# What a minibinder needs against an L7Ae/L30e/S12e/Gadd45 family protein

The target is the ribosomal protein L7Ae/L30e/S12e/Gadd45 from Oscillospiraceae.

Target sequence: MANKLQGLLGFARRAGKLTFGTDAVLKDVAFGRALAVLLSTDASARTEKSVRRACEETKTPCLQTGLDKQRLGACIGRGDTAVAAITDASFAKRVIELCETAQQEDDGKYDHEISRT

Starting binder, 94 residues: SVEEEIEELRREIERYFRILLEGARDLPEEHRENYRNLIRALRRALRGDRREIRRILRDFPRNDRRLDRNFIRGIRNVLRIIRQLIRELRELEQ

In silico complex, binder last:
Amino acid sequence: MANKLQGLLGFARRAGKLTFGTDAVLKDVAFGRALAVLLSTDASARTEKSVRRACEETKTPCLQTGLDKQRLGACIGRGDTAVAAITDASFAKRVIELCETAQQEDDGKYDHEISRT
Amino acid sequence: SVEEEIEELRREIERYFRILLEGARDLPEEHRENYRNLIRALRRALRGDRREIRRILRDFPRNDRRLDRNFIRGIRNVLRIIRQLIRELRELEQ
């Protein structure tokens, strides 16, 4: 799941359909250009709170990627990246599906496979 | 602490005013100065007379055909977010 998400985000970045960084993302959320917002696992509590507030007020999907700042940045060819946004409907739909499926698997209490046990 | 949360909310409000001012640069020149002045007036009202904020938000242009609809929607979204932040700030100050 994480590898598919990372490839898709890199693709969206190269296609010019991804913004990154807190100020740029908040601007795109406010002005209706952001169609899905992506959080790293280690975004600061303040950054996450600010982003989730803006997304809630504008009805913009806000998704936890499961990637830390280093990995999120790397897949889009940037340094540490706490937050990004998708500005294209097709990319946003695919990203939302990937992130929501991963969330449902964690919340659904699947038999966790203790594969290395 | 409460004092830290108050300062963080104030900084977040200022971030949104900066976003508004940056967005105004993309307006046609004939509208740019008027919207910058309105945004600055809102910023001053937040530091002084809270009742003036409600008046400014009520009188903000709703439907100027010469303005981009996405820009108008964005301004309204930011003002809604600022209003939420001001409510949170007031609750902490009580």
């Amino acid at each position: 799941m994480a590898n598919k998400l990372q490839g898709l985000l890199g693709f969206a970045r190269r296609a010019g359909k991804l913004t990154f960084g807190t100020d740029a993302v908040l601007k795109d959320v406010a002005f209706g250009r952001a169609l899905a917002v992506l959080l790293s696992t280690d975004a600061s509590a303040r950054t996450e709170k600010s982003v989730r507030r803006a997304c809630e007020e504008t009805k913009t999907p806000c998704l936890q990627t499961g990637l830390d700042k280093q990995r999120l940045g790397a897949c889009i060819g940037r340094g540490d990246t706490a937050v990004a946004a998708i500005t294209d409907a097709s990319f946003a739909k695919r990203v939302i599906e990937l992130c929501e499926t991963a969330q449902q698997e964690d919340d659904g209490k699947y038999d966790h496979e203790i594969s290395r046990t | 602490s409460v004092e830290e949360e108050i300062e963080e909310l104030r900084r977040e409000i200022e971030r949104y005013f900066r976003i508004l001012l940056e967005g105004a640069r993309d307006l046609p020149e004939e509208h740019r100065e008027n919207y910058r002045n309105l945004i600055r007036a809102l910023r001053r009202a937040l530091r002084g007379d809270r009742r003036e904020i409600r008046r400014i938000l009520r009188d903000f242009p709703r439907n100027d055909r010469r303005l981009d609809r996405n820009f108008i929607r964005g301004i309204r979204n930011v003002l809604r977010i600022i209003r939420q932040l001001i409510r949170e700030l007031r609750e902490l100050e009580q």

Every structure and every binding call here is computed by structure prediction; nothing has been measured.

## Helix 1 alongside Arg46, Ser50 and Arg53

The first variant carries two mutations, Glu12Asp and Gly23Ala, both on the binder's helix 1. Glu12 hydrogen-bonds to the target's Ser50, packs against it, and forms a salt bridge with the target's Arg53. Gly23 has no steady contact with the target. The double mutant is predicted to outperform the starting design, so both changes are carried forward. Asp12 keeps the hydrogen bond to Ser50 and now pairs with both Arg46 and Arg53, while Ala23 rests on the target's Phe31. An acid between two arginines and a small nonpolar group on an aromatic ring both make chemical sense, but the mutations came together, so neither can claim the gain.

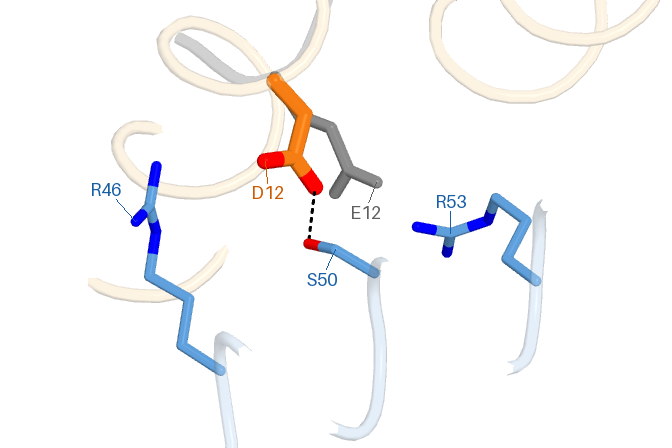
Close-up of Glu12Asp, old side chain gray and new one orange, with the target's Arg46, Ser50 and Arg53 in blue. Only one of the repeated predictions is pictured each time, with dashes for its possible hydrogen bonds; the text goes by what most predictions agree on, which may be fewer bonds.

Next comes Arg15Val, also on helix 1. Arg15 forms a salt bridge with the target's Asp23 and packs on Asp23 and Leu26, but it also sits near Arg46, a like charge. The binder bearing Arg15Val is predicted to stick to the target about as well as the best design so far, which stays as it was, with Arg15. Val15 touches only Asp23. Losing a salt bridge while also removing a repulsion may roughly cancel out.

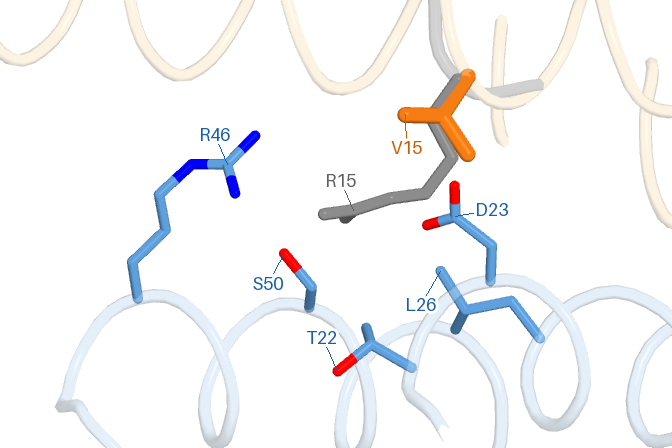
Close-up of Arg15Val with the target's Thr22, Asp23, Leu26, Arg46 and Ser50.

The following variant is Arg11Glu, one turn before Arg15 on the same helix. Arg11 packs on the target's Arg46, placing two positive charges side by side. Once Arg11Glu is made, the modelled interaction with the target is strengthened, and Glu11 joins the best design. It now forms a salt bridge with Arg46. The likely reason is simple: a repulsive pair becomes an attractive one. The gain comes even though Asp12 no longer shows its salt bridge with Arg53 in this model.

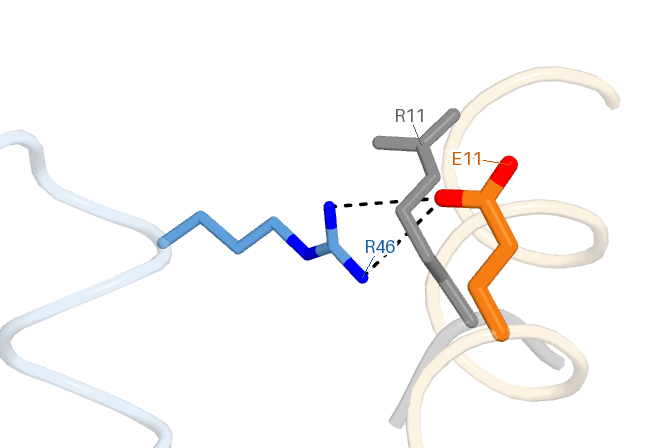
Close-up of Arg11Glu with the target's Arg46.

## Around Leu26 and Phe31

Arg15Tyr and Tyr16Phe are made together. Arg15 has the contacts described above, and its neighbor Tyr16 packs on the target's Leu26. With both in place, the binder plausibly binds the target much worse, by prediction, and neither is kept. That is not obvious from the two residues themselves: Tyr15 hydrogen-bonds to Asp23 and packs on Asp23 and Leu26, and Phe16 still covers Leu26. Nearby, though, Arg18 loses its salt bridge with Asp23 and Leu20 comes away from Phe31. These losses may contribute, but the contacts don't fully explain so large a drop, and the two mutations can't be separated.

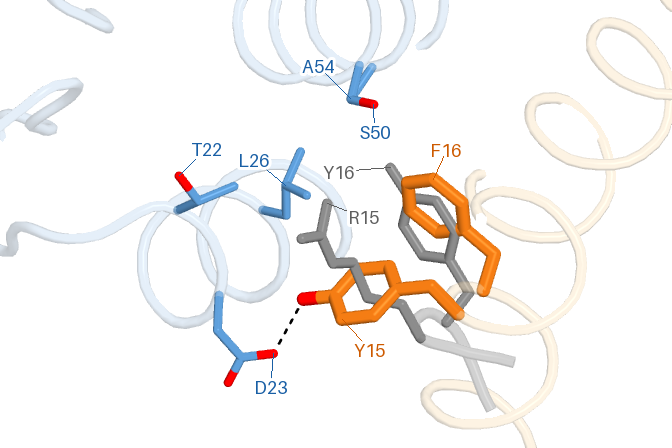
Close-up of Arg15Tyr and Tyr16Phe with the target's Thr22, Asp23, Leu26, Ser50 and Ala54.

Another pair follows: Arg44Glu on helix 2 and Asn70Arg on helix 4. Arg44 has no steady contact with the target, and Asn70 only grazes Phe31. This variant is predicted to underperform the best design so far, which is left unchanged. Glu44 still makes no steady contact. Arg70 does pack on Phe31, and Arg80 and Gln84 pick up polar contacts with the target's Glu57. Against that, Tyr16 loses Leu26 and Leu20 loses Phe31. One plausible reading is that the new polar contacts don't make up for the lost nonpolar ones, though which mutation is responsible stays open.

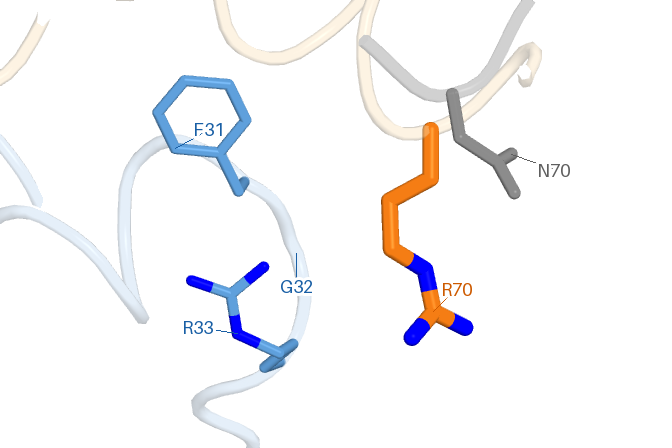
Close-up of Asn70Arg with the target's Phe31, Gly32 and Arg33.

Tyr16Gln then tests position 16 by itself. In the best design so far, Tyr16 lays its aromatic side chain against the target's Leu26. The binder bearing Tyr16Gln is predicted to stick to the target far worse, so Tyr16 stays. The model no longer places residue 16 against the target with any confidence, so there are no new contacts to read. Glutamine is polar and has no ring, which probably makes it a poor partner for a leucine.

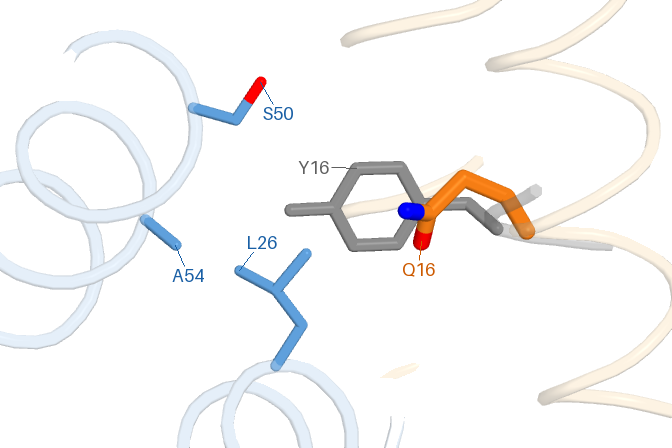
Close-up of Tyr16Gln with the target's Leu26, Ser50 and Ala54.

## Helix 4 and its partners across the interface

The next variant combines Asn77Phe and Glu88Asp, both on helix 4. The side chain of Asn77 hydrogen-bonds to the backbone of the target's Ala30 and packs on Ala30 and Thr58. Glu88 forms salt bridges with the target's Lys49 and Arg53. Once the two are made, the predicted interaction is badly undermined, and both original residues remain. Phe77 packs on Ala30, Glu57 and Thr58 but can't replace the side-chain hydrogen bond, and Asp88 holds Arg53 but not Lys49. Either loss could matter, and this pair doesn't say which matters more.

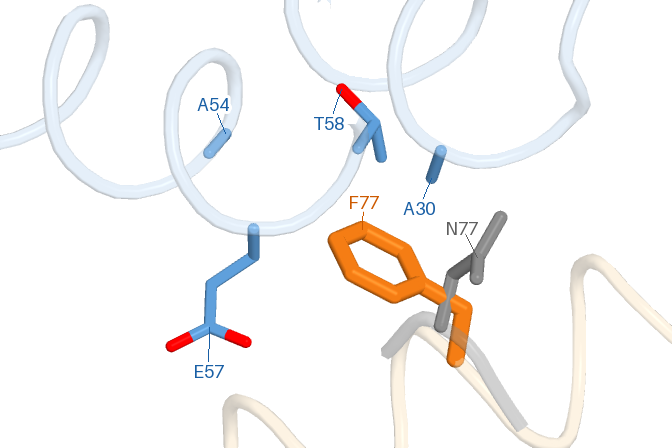
Close-up of Asn77Phe with the target's Ala30, Ala54, Glu57 and Thr58.

Phe71Lys comes next, near the start of helix 4. Phe71 packs on the target's Phe31, one aromatic ring against another. With Phe71Lys in place, the binder plausibly binds the target worse, as modelled, and Phe71 is retained. Lys71 makes only slight contact with Phe31, and on helix 1 both Tyr16 and Leu20 lose their packing. A charged side chain is likely a weak substitute for an aromatic one here.

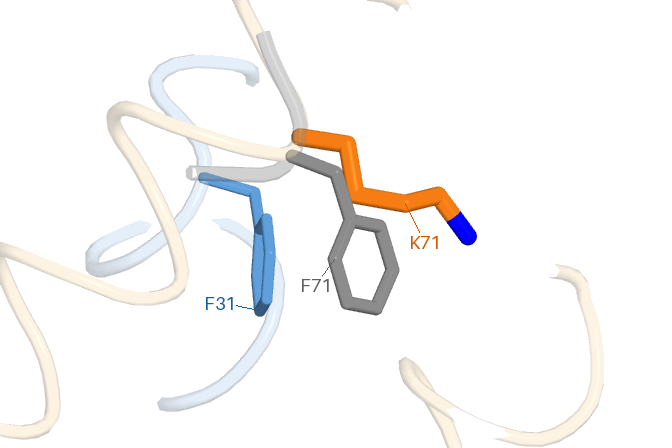
Close-up of Phe71Lys with the target's Phe31.

Position 71 changes again in the double mutant Arg18Ile and Phe71Gln. Arg18, on helix 1, forms a salt bridge with the target's Asp23, and Phe71 packs on Phe31 as before. The prediction has this variant underperforming the best design so far by a wide margin, and neither mutation is adopted. Neither new residue is confidently placed at the interface. Isoleucine has no charge to offer Asp23, and glutamine has no ring to offer Phe31. Phe71Lys already suggests that position 71 is sensitive, so the share due to Arg18Ile remains unknown.

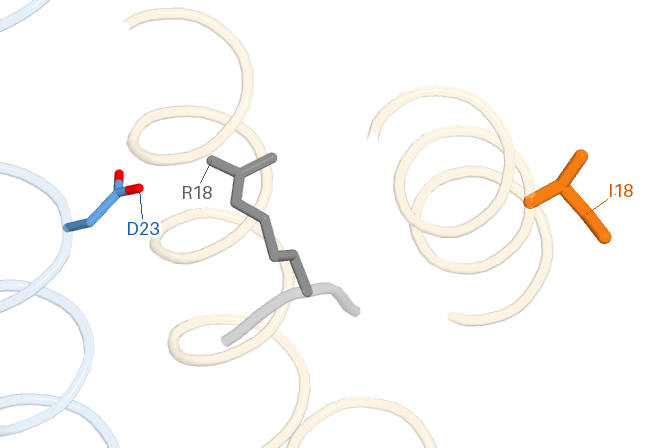
Close-up of Arg18Ile, with the variant laid onto the earlier design's pose, and the target's Asp23.

Farther along helix 4 is Ile81Gln. Ile81 packs on the target's Ala54 and Glu57. The binder bearing Ile81Gln is predicted to stick to the target worse than the best design so far, so Ile81 stays. Gln81 leaves both of those residues and packs on Arg53 instead, while Tyr16 and Leu20 again lose their partners on the target. Swapping a nonpolar side chain for a polar one probably costs favorable packing against Ala54.

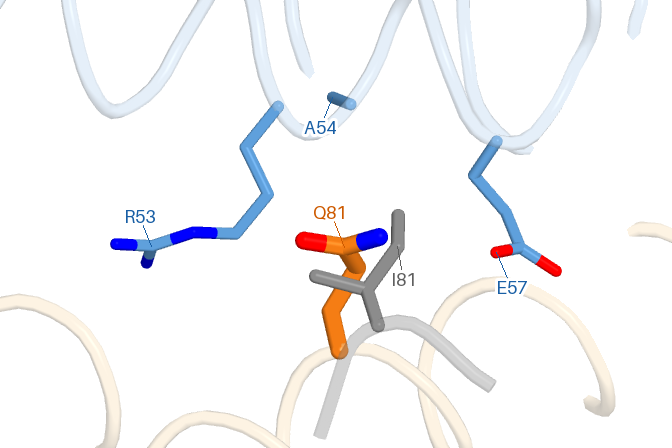
Close-up of Ile81Gln with the target's Arg53, Ala54 and Glu57.

## Leu20, Leu85 and residue 23

Leu20Trp returns to helix 1, where Leu20 packs on the target's Phe31. Once it is made, the modelled interaction with the target is severely undermined, and Leu20 is kept. Trp20 has no steady contact with the target, and Tyr16 loses Leu26 as well. Tryptophan is aromatic and nonpolar but much larger than leucine, so the likeliest problem is bulk.

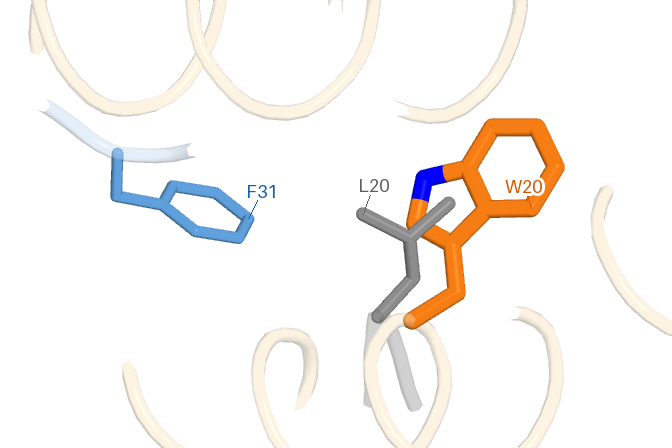
Close-up of Leu20Trp with the target's Phe31.

Leu85Ile is a subtle change on helix 4, since both residues are nonpolar and the same size. Leu85 packs on the target's Arg53. With Leu85Ile in place, the binder plausibly binds the target better, according to the prediction, and Ile85 joins the best design. It packs on Arg53 just as leucine did, so the direct contact doesn't explain the gain. Around it, Asp12 regains its salt bridge with Arg53, and Arg80 and Gln84 both pack on Glu57. The different branching of isoleucine may suit the neighborhood better, but that is a tentative reading.

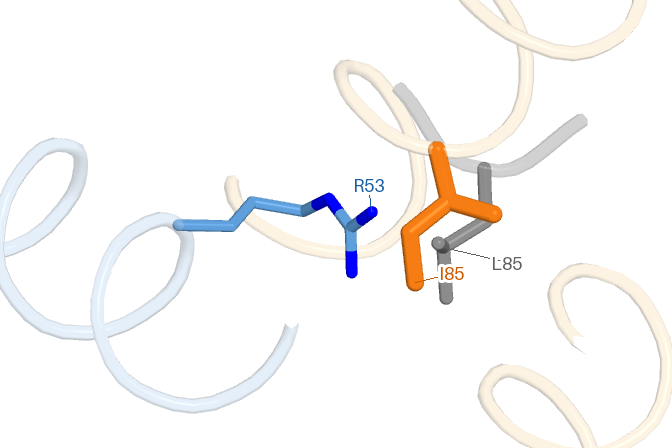
Close-up of Leu85Ile with the target's Arg53.

Ala23Ser adds a single hydroxyl to the alanine that packs on the target's Phe31. This variant is predicted to fall far short of the best design so far, and Ala23 stays. Ser23 makes only faint contact with Lys27 and Phe31, and Leu20 loses its own hold on Phe31. A polar group facing an aromatic ring is a reasonable explanation for the direction of the change, though its size is surprising for so small a mutation.

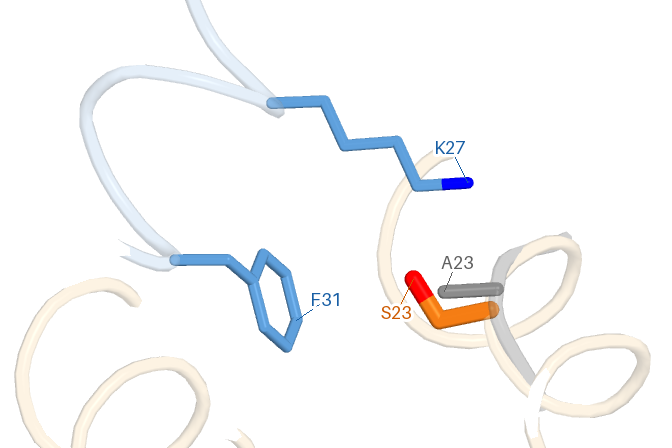
Close-up of Ala23Ser with the target's Lys27 and Phe31.

## Helix 1 from Asp12 to Asp26

Asp26Gln sits toward the end of helix 1, where Asp26 forms a salt bridge with the target's Lys27. The binder bearing Asp26Gln is predicted to stick to the target about as well as the best design so far, which keeps Asp26. Gln26 has no steady contact with the target. This salt bridge therefore seems to contribute little, perhaps because it is exposed to water.

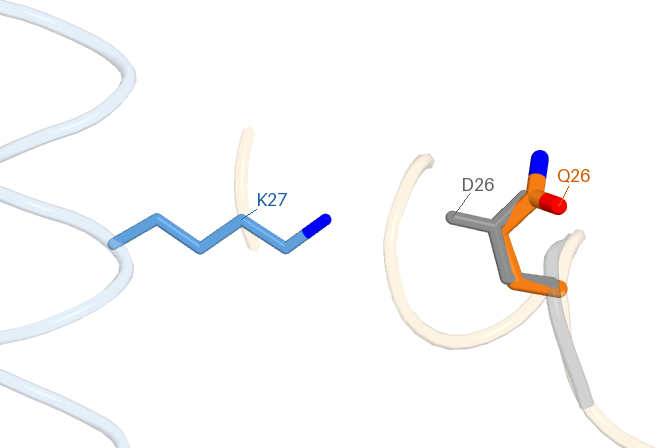
Close-up of Asp26Gln with the target's Lys27.

Asp12Glu and Tyr16Gln are then combined. Asp12 pairs with Arg46 and Arg53 and hydrogen-bonds to Ser50, while Tyr16 packs on Leu26. With both made, the predicted interaction is heavily undermined, and both are dropped. Neither residue is confidently placed against the target. Tyr16Gln had a similarly large cost by itself, so it may account for most of this, and the pair says little about Asp12Glu.

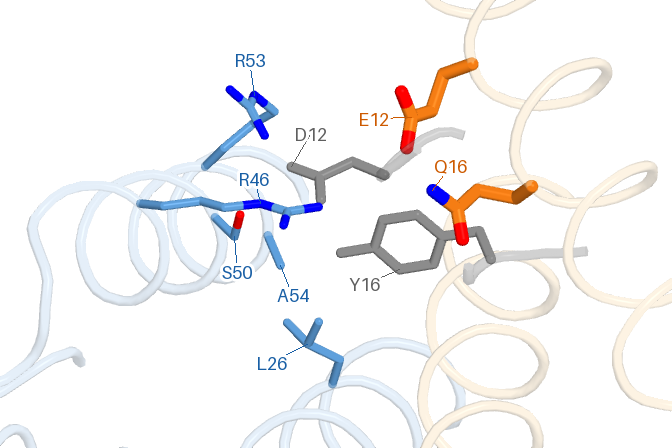
Close-up of Asp12Glu and Tyr16Gln, with the variant laid onto the earlier design's pose, and the target's Leu26, Arg46, Ser50, Arg53 and Ala54.

Ile19Arg is the last variant. Ile19 packs on the target's Lys27 from helix 1. With Ile19Arg in place, the binder plausibly binds the target far worse, again by prediction, and Ile19 remains. The model finds no trustworthy position for Arg19. The mutation brings a positive charge toward a lysine and gives up a nonpolar side chain, and either could hurt.

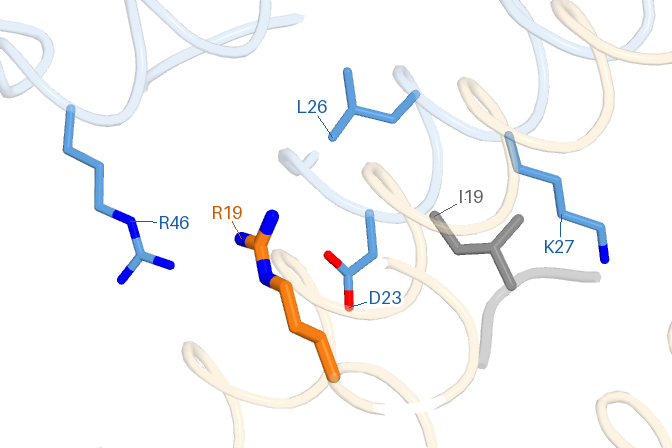
Close-up of Ile19Arg, with the variant laid onto the earlier design's pose, and the target's Asp23, Leu26, Lys27 and Arg46.

The overall best design is therefore the starting binder with Arg11Glu, Glu12Asp, Gly23Ala and Leu85Ile. It is predicted to bind far better than the start.

Final binder: SVEEEIEELREDIERYFRILLEAARDLPEEHRENYRNLIRALRRALRGDRREIRRILRDFPRNDRRLDRNFIRGIRNVLRIIRQIIRELRELEQ

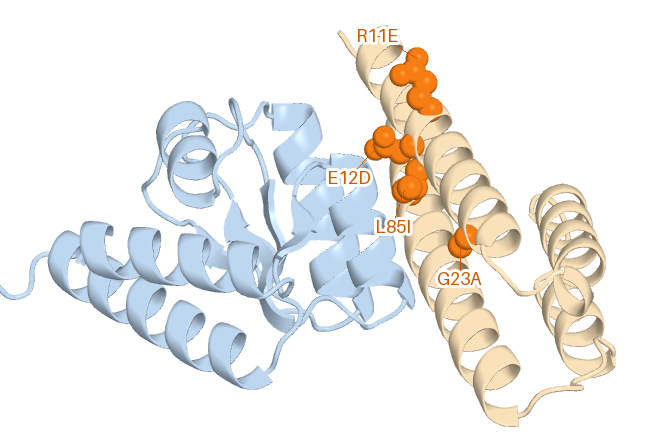
The whole final complex, target pale blue and binder pale orange, with the side chains that differ from the start shown as orange spheres.

## What this target wants from a binder

The predictions favor two helices that combine nonpolar packing with well-placed charge. On helix 1, they favor an acid at position 11, facing the target's Arg46. Asp12 also suits the arginines and Ser50, though its benefit over glutamate was never isolated.

Position 16 wants an aromatic side chain against Leu26. Glutamine fails there, while phenylalanine was tried only alongside another mutation. Position 19 favors a nonpolar residue over arginine. Around the target's Phe31, the predictions favor Leu20, Ala23 and Phe71: avoid tryptophan at 20, serine at 23, and lysine at 71. Glutamine at 71 also looks poor, but it came with Arg18Ile.

On helix 4, position 81 favors isoleucine over glutamine, and position 85 favors isoleucine over leucine. Keeping Asn77 and Glu88 is the cautious choice, since their replacements failed only as a pair.

Not every contact carries equal weight. Arg15Val and Asp26Gln each give up a salt bridge at little predicted cost, which makes those positions better places to experiment than the nonpolar core.